The target is a DUF7079 family protein from Pseudomonadota, possibly a single domain of it: MLPPGEDLKDRQPVWDYLQYFWMDTDPEILFPRIVNICANSKYSLDEIEQIFWNELEPAVGFNLWGIAGEWAGFEIDWLSERILKKNRFGRPLPLRQLRPHASHWWGRLKSAVSARRDSEHAGSVA

The starting binder is a nanobody, numbered sequentially along its chain: QVQLVESGGGLVQAEGSLRLSCLVSGDAFGGMLMGWYRQAPGKQREFVARIERRGYTDYADSVRGRFTISKDNSKKTLYLQMGSLQPEDTAVYYCRLLAFRDYWGQGTQVTVSS

This is the structural model for those sequences.
Amino acid sequence: MLPPGEDLKDRQPVWDYLQYFWMDTDPEILFPRIVNICANSKYSLDEIEQIFWNELEPAVGFNLWGIAGEWAGFEIDWLSERILKKNRFGRPLPLRQLRPHASHWWGRLKSAVSARRDSEHAGSVA
Amino acid sequence: QVQLVESGGGLVQAEGSLRLSCLVSGDAFGGMLMGWYRQAPGKQREFVARIERRGYTDYADSVRGRFTISKDNSKKTLYLQMGSLQPEDTAVYYCRLLAFRDYWGQGTQVTVSS
Repeated sequence: MLPPGEDLKDRQPVWDYLQYFWMDTDPEILFPRIVNICANSKYSLDEIEQIFWNELEPAVGFNLWGIAGEWAGFEIDWLSERILKKNRFGRPLPLRQLRPHASHWWGRLKSAVSARRDSEHAGSVA
Repeated sequence: QVQLVESGGGLVQAEGSLRLSCLVSGDAFGGMLMGWYRQAPGKQREFVARIERRGYTDYADSVRGRFTISKDNSKKTLYLQMGSLQPEDTAVYYCRLLAFRDYWGQGTQVTVSS
């Protein structure tokens, strides 16, 4: 997988929808769209896991929403700049026991993307 | 500070048209999802239409083909164009903005007479 700064066109659609899991609202409303964006991306499940935990989580995981000016969600250029500054690309995944909300949604996302990709292989049995 | 102000409701005859507007104040316009919901007397609030930040739209089956959701980013305004209105469309229509927090407008009454 390319470094995030060398892969912006393919990374940005995924970032733009993954940020939703860290908002103070119910992700369920957009979950089918998030699954579709990830499933149609070029990234493997292992690569999406790295993007989720080492690119999104460091950028938006803590106290960002306590700053009053961030109510609209993050504009993609601003979010991209923050990810490029904060990412842990090439490092081990963080301790997921310390992030139970994100871990719940990662588990759901991984299963749904896998199922969507399996159903798109017409006639194949996993 | 985020406020949603709906306008454009009123009384209209069946088969008529109406355009609802929702002006968003503050820096929240264009969050992850904007939409319209409605509540008829004695019923639960129901989904009507939504538009996502990247332009994807979705509609309730009961309004598909008759209603169109859109937005104007420069005016910070969400719209609902309602065509071929029927008495069953009578309800209070609510604007919704899903950003970091979930914001709702106060509602605007739409009444469709036969």

All structures and binding effects here are predictions from computer-generated interfaces, not measurements.

What happens when the nanobody has phenylalanine in place of Leu33 (CDR1), glutamine in place of Arg54 (CDR2) and methionine in place of Phe100 (CDR3)? Predicted affinity is higher, and this mutant becomes the template for further substitutions. The starting design has no reliable binding position. Now Phe33 rests against the target's helical Ile29 and Leu30, Gln54 hydrogen-bonds to its Asp16 and lies along Tyr17, and Met100 meets its loop residue Trp71. These pairings suit the side chains, but their separate contributions are unknown.

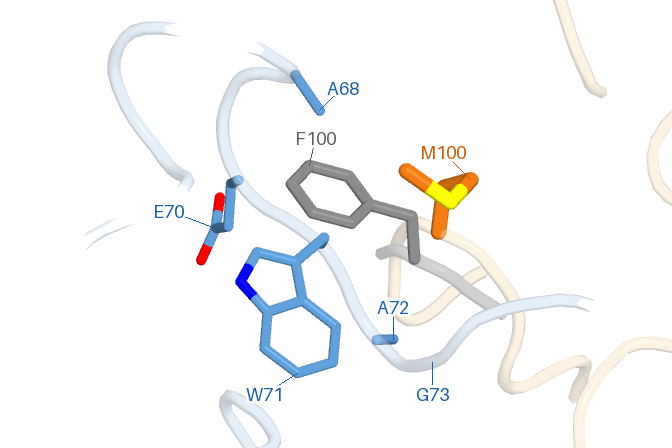
Methionine in place of Phe100 near target Glu70 and Trp71, with the old side chain gray, the new one orange and target residues blue. Only one of the repeated predictions is pictured each time, with dashes for its possible hydrogen bonds; only those that persist from model to model count as bonds in the text.

How does a mutant fare with tyrosine in place of Arg50, asparagine in place of Tyr56 and glycine in place of Leu98? It underperforms badly in silico and cannot be placed reliably. In the template, Arg50 touches target Leu30, Tyr56 spans target Tyr17, Arg33 and Ile37, and Leu98 contacts target Thr25. Shrinking the latter two side chains may remove useful surface.

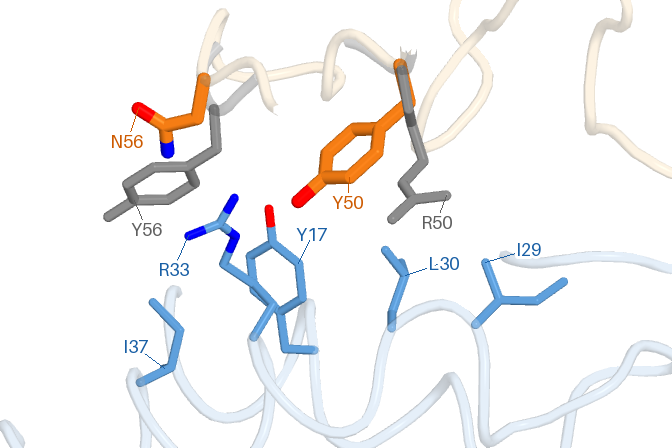
Substitutions at 50 and 56 near target Tyr17, Leu30 and Arg33.

What about asparagine in place of Arg53, arginine in place of Tyr56 and tryptophan in place of Arg101? The combination is predicted to weaken binding greatly, leaving the docking uncertain. Arg53 normally forms a salt bridge with target Asp16 and a hydrogen bond to the target's Phe74 backbone, while Arg101 only grazes target Glu70. Asparagine cannot make that bridge, and arginine at 56 might repel target Arg33.

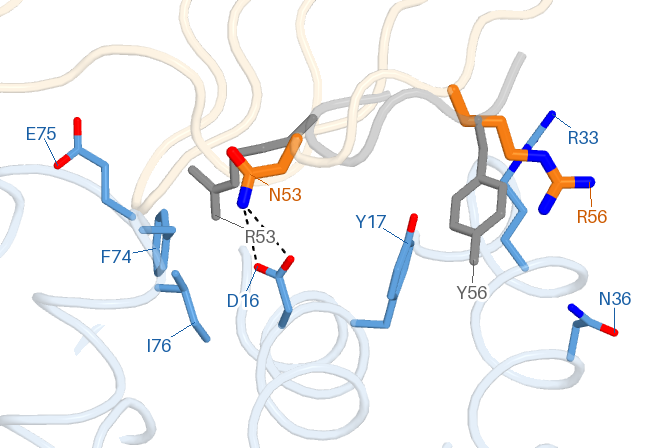
Substitutions at 53 and 56 near target Asp16, Arg33 and Phe74.

What follows from asparagine in place of Thr57, lysine in place of Leu98 and leucine in place of Met100? Predicted affinity is far lower, and no dependable complex emerges. The template's Thr57 merely brushes target Arg33, but Leu98 and Met100 lean on the target's loops at Thr25 and Trp71. A charge at 98 is one plausible cause.

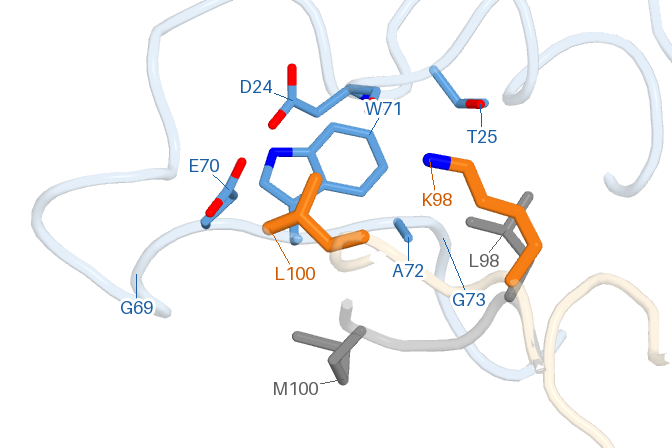
Substitutions at 98 and 100 near target Thr25 and Trp71.

What does aspartate in place of Leu98 do alone? It is predicted to diminish binding sharply, with no clear docking position. Leucine offers target Thr25 a nonpolar surface, whereas aspartate is costly to shield from water. This isolated substitution suggests that the site tolerates a negative charge poorly.

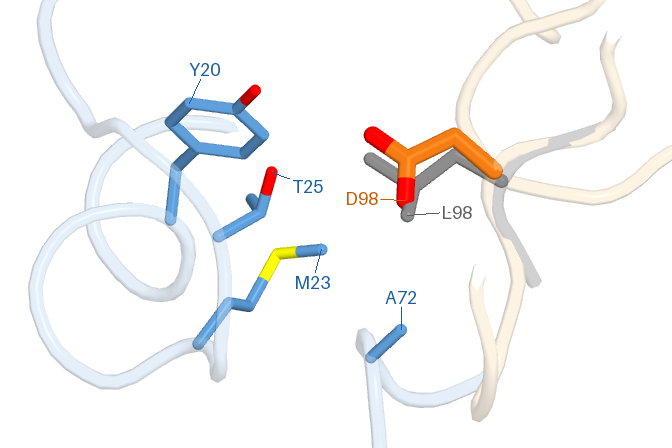
Aspartate in place of Leu98 near target Tyr20, Met23 and Thr25.

How about isoleucine in place of Arg50, proline in place of Arg96 and tryptophan in place of Leu98? This mutant underperforms heavily in silico, and its placement is unresolved. The original residues contact target Leu30, Ile29 (only faintly) and Thr25, respectively. Tryptophan may be too bulky beside Thr25, or proline may distort the base of CDR3.

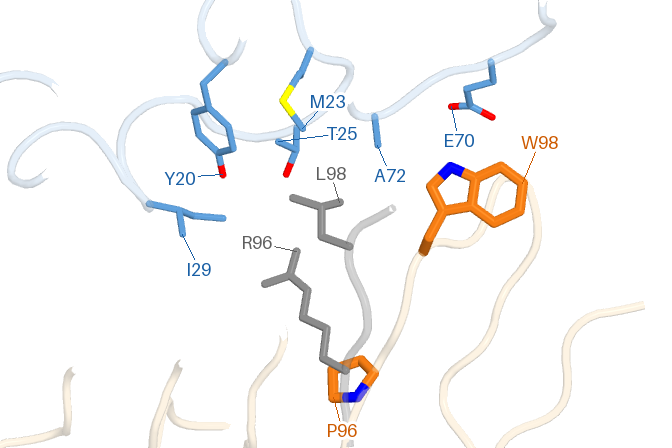
Substitutions at 96 and 98 near target Thr25 and Ile29.

What is the effect of proline in place of Glu52, leucine in place of Gln54 and tyrosine in place of Leu98? Predicted affinity is much lower, without a trustworthy binding mode. In the template, Glu52 hydrogen-bonds to target Tyr17, touches Leu30 and forms a salt bridge with Arg33, while Gln54 hydrogen-bonds to target Asp16. Neither replacement can supply these polar bonds, and tyrosine may crowd target Thr25.

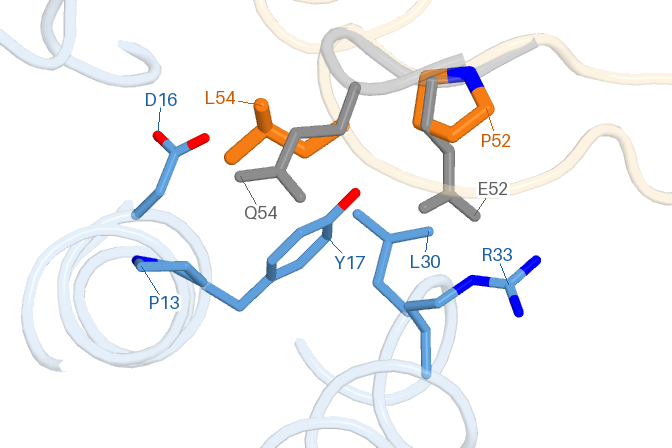
Substitutions at 52 and 54 near target Asp16, Tyr17 and Arg33.

What comes of isoleucine in place of Glu52, histidine in place of Arg96 and aspartate in place of Leu98? They are predicted to weaken binding severely, and the docking is again uncertain. Isoleucine cannot pair with target Tyr17 and Arg33 as glutamate does. However, Asp98 alone causes a large predicted loss, so this mutant says little about the other substitutions.

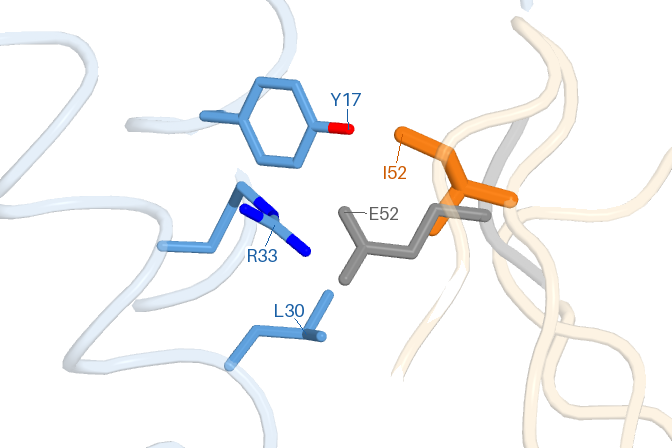
Isoleucine in place of Glu52 near target Tyr17, Leu30 and Arg33.

What does phenylalanine in place of Ala28 do in CDR1? It is predicted to boost binding greatly, and the mutant becomes the template. Alanine has no consistent target contact, but the larger ring reaches target Trp71, a suitable aromatic partner. The nanobody also shifts: its Met32 exchanges target Met23 for Thr25 and Ala72, its Arg50 meets target Ile29, and its Arg53 loses the bond to target Phe74. The gain may reflect both the ring contact and this repositioning.

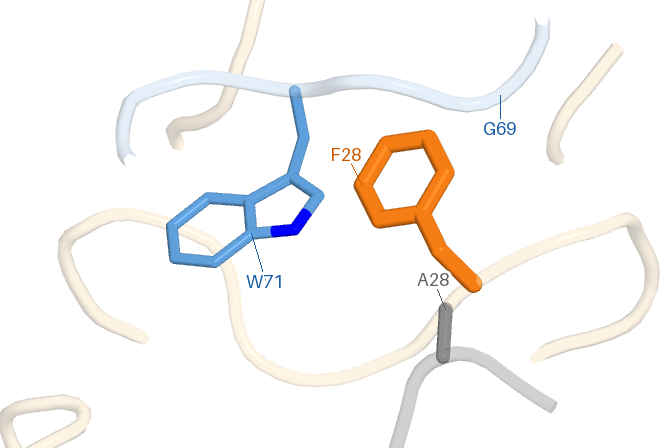
Phenylalanine in place of Ala28 near target Gly69 and Trp71.

How does this template respond to tryptophan in place of Phe28, threonine in place of Arg50 and arginine in place of Tyr56? Predicted affinity is far lower, with no settled orientation. Phe28's contact with target Trp71, Arg50's with Ile29 and Tyr56's with Tyr17, Arg33 and Ile37 are all at stake. Charge repulsion between position 56 and target Arg33 is again possible, though not isolated.

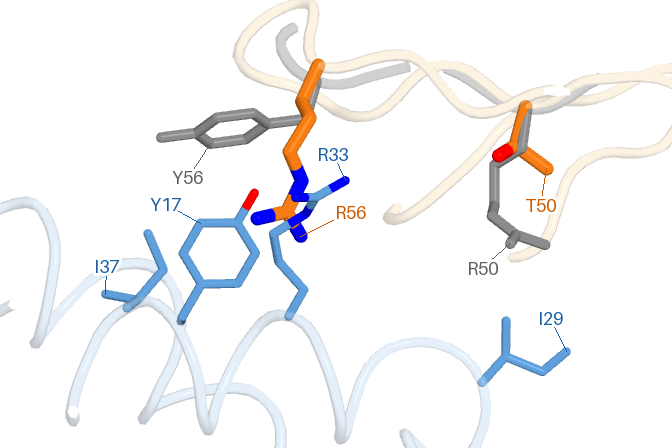
Substitutions at 50 and 56 near target Ile29, Arg33 and Ile37.

What happens with serine in place of Arg53, phenylalanine in place of Gln54 and phenylalanine in place of Met100? The mutant underperforms markedly in silico and cannot be positioned with confidence. In the template, Arg53 forms a salt bridge with target Asp16, Gln54 hydrogen-bonds to target Asp16, Tyr17 and Tyr20, and Met100 lies against target Trp65 and Glu70. Removing both polar partners of Asp16 may be the problem.

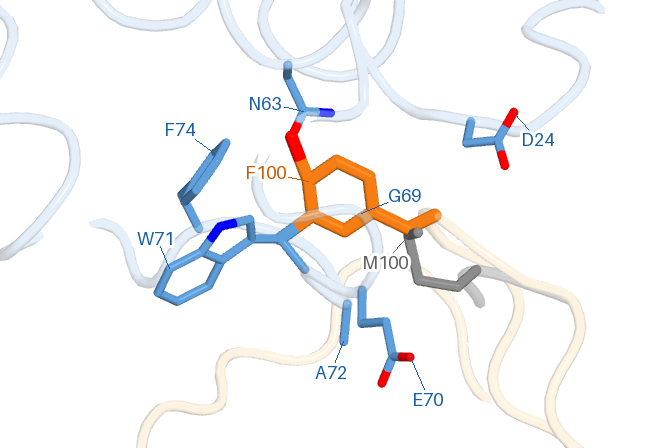
Phenylalanine in place of Met100 near target Gly69, Glu70 and Trp71.

And with glycine in place of Phe28, leucine in place of Met32 and phenylalanine in place of Met100? These are predicted to diminish binding steeply, leaving no reliable complex. Glycine removes the ring that meets target Trp71. Branched leucine may also fit less well than flexible methionine among target Tyr20, Thr25, Leu30 and Ala72.

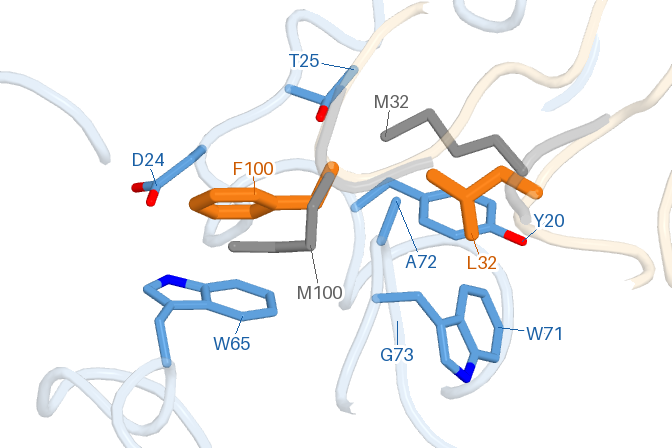
Substitutions at 32 and 100 near target Tyr20, Thr25 and Trp65.

What does phenylalanine in place of Met100 do by itself? Predicted affinity is essentially unchanged, so the template keeps methionine. The ring trades target Trp65 for Gly69 and stays against Glu70, now with a hydrogen bond between the backbones. The nanobody's Arg53 also regains its bond to target Phe74. These exchanges seem to balance, which points to the other substitutions as the trouble in the previous two mutants.

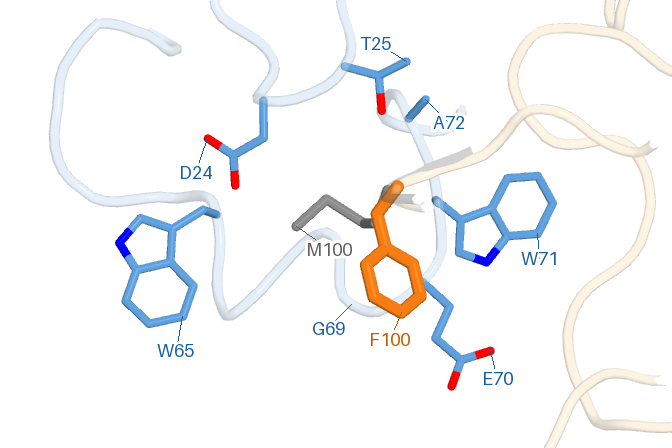
Phenylalanine in place of Met100 near target Trp65, Gly69 and Glu70.

What results from leucine in place of Met32, tyrosine in place of Gln54 and glycine in place of Arg101? The set is predicted to weaken binding substantially, and its placement is doubtful. Arg101 has no persistent target contact in this template. Likelier causes are a poorer fit at 32 against target Tyr20 and Leu30, or disruption of Gln54's hydrogen bonds around target Asp16.

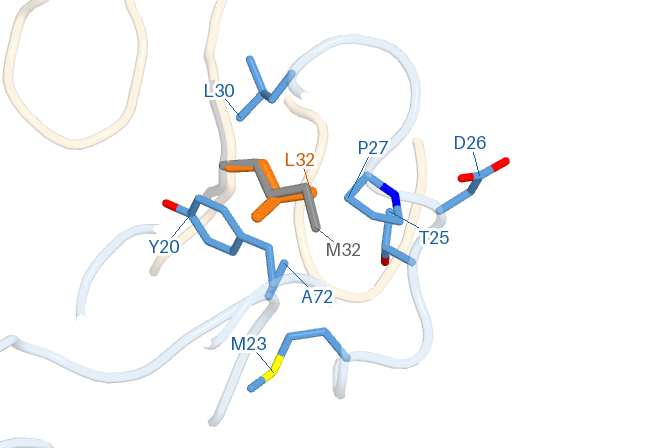
Leucine in place of Met32 near target Tyr20, Thr25 and Leu30.

How does the nanobody fare with valine in place of Arg53, arginine in place of Gln54 and valine in place of Leu98? It outperforms the template in silico and replaces it. The salt bridge to target Asp16 passes from position 53 to Arg54, which also lies along target Pro13 and Tyr17. Val53 sits against target Asp16 and Tyr17, while Val98 keeps target Thr25 and adds Tyr20.

The nanobody shifts as well. Its Met32 leaves target Thr25 and Ala72 for Tyr17, Gln19 and Met23, and its Arg50 leaves target Ile29. Arg53 thus seems dispensable when a neighbor supplies the charge, although no substitution can be credited alone.

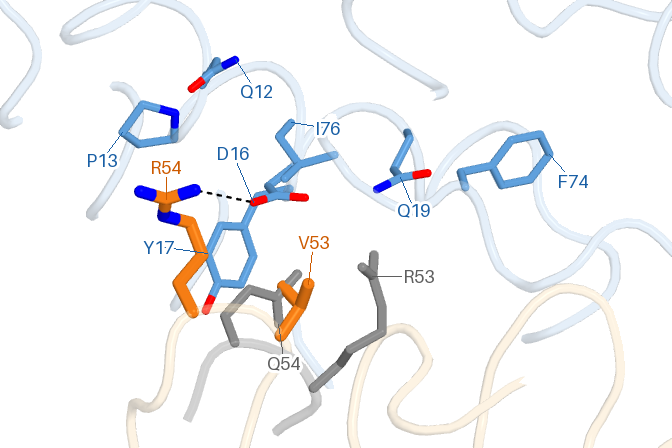
Substitutions at 53 and 54 near target Pro13, Asp16 and Tyr17.

What about tyrosine in place of Phe28, tryptophan in place of Phe33 and tryptophan in place of Ala99? Predicted affinity is drastically lower, with no clear binding mode. In this template, Phe28 only skims target Trp71, Phe33 covers target Ile29 and Leu30, and Ala99's backbone hydrogen-bonds to target Thr25. The added bulk may prevent such a close approach.

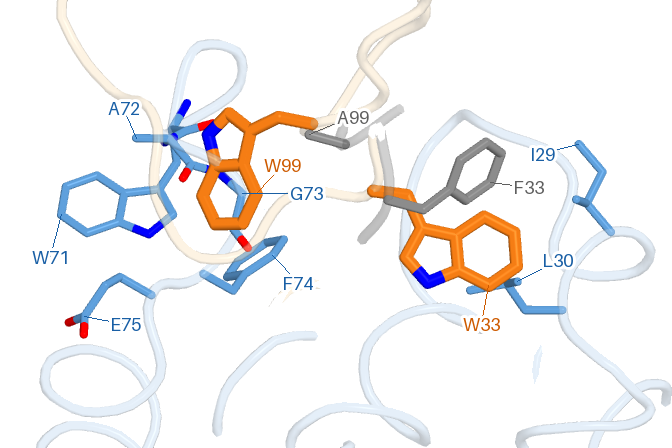
Substitutions at 33 and 99 near target Ile29, Leu30 and Trp71.

What is the effect of arginine in place of Met32, leucine in place of Arg101 and serine in place of Asp102? They are predicted to diminish binding strongly, and the complex is poorly defined. Arg101 and Asp102 make only glancing contact around target Thr25. Met32 nestles among target Tyr17, Gln19, Tyr20, Met23 and Leu30, so a charge in that largely nonpolar setting is the likeliest cause.

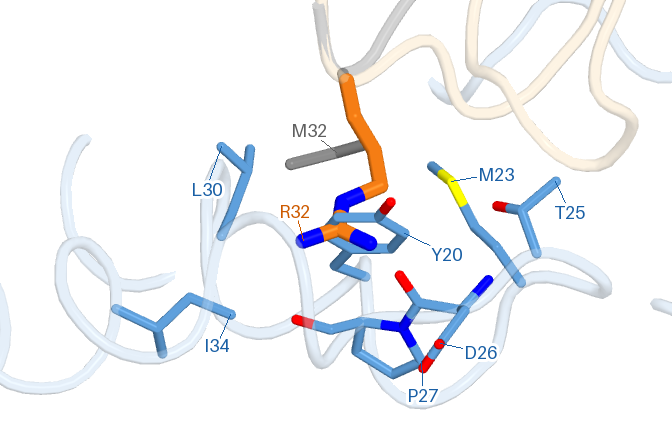
Arginine in place of Met32 near target Tyr20, Met23 and Leu30.

What follows from glutamate in place of Arg50, arginine in place of Glu52 and threonine in place of Tyr56? This mutant underperforms by a wide margin in silico and lacks a dependable orientation. Arg50's contact with target Leu30 is put at risk, and Glu52's attraction to target Arg33 probably turns into repulsion. Threonine also offers less surface than tyrosine to target Arg33 and Ile37.

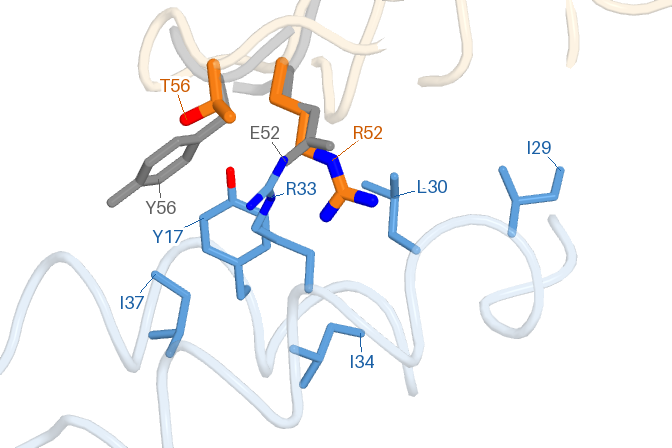
Substitutions at 52 and 56 near target Tyr17, Arg33 and Ile37.

The best design carries Phe28, Phe33, Val53, Val98 and Met100, with the original Arg54 restored. It has a confidently modelled interface and far outperforms the start in silico: QVQLVESGGGLVQAEGSLRLSCLVSGDFFGGMFMGWYRQAPGKQREFVARIEVRGYTDYADSVRGRFTISKDNSKKTLYLQMGSLQPEDTAVYYCRLVAMRDYWGQGTQVTVSS

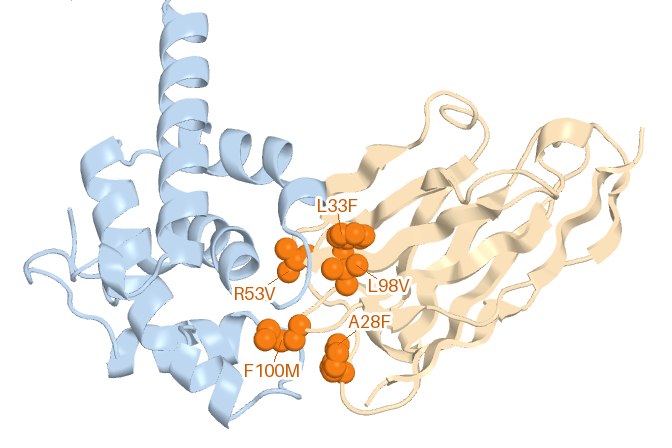
The final complex, with the target pale blue, the nanobody pale orange and side chains that differ from the start as orange spheres.

Against this target's helices, the predictions favor a nonpolar center flanked by complementary charges. The nanobody's flexible Met32 fits among target Tyr17, Tyr20, Met23 and Leu30, and its Phe33 covers target Ile29 and Leu30, with Arg50 alongside. Acidic Glu52 pairs with target Arg33 and Tyr17, and basic Arg54, beside compact Val53, pairs with target Asp16. Aromatic Tyr56 lies over target Arg33 and Ile37.

At the target's loops, the predictions favor a modest aliphatic side chain at 98 and a close backbone approach, with the nanobody's Ala99 and Met100 hydrogen-bonding to target Thr25 and Asp24. Position 100 accepts methionine or phenylalanine in the template where they are directly compared. Phenylalanine at 28 gives a large predicted gain, although its contact with target Trp71 ends up slight.

The clearest thing to avoid is aspartate at 98. Evidence from combined substitutions also argues against aromatic bulk at 98, tryptophan at 33 or 99, replacing Met32, Arg50, Glu52 or Tyr56, and leaving target Asp16 without a polar partner.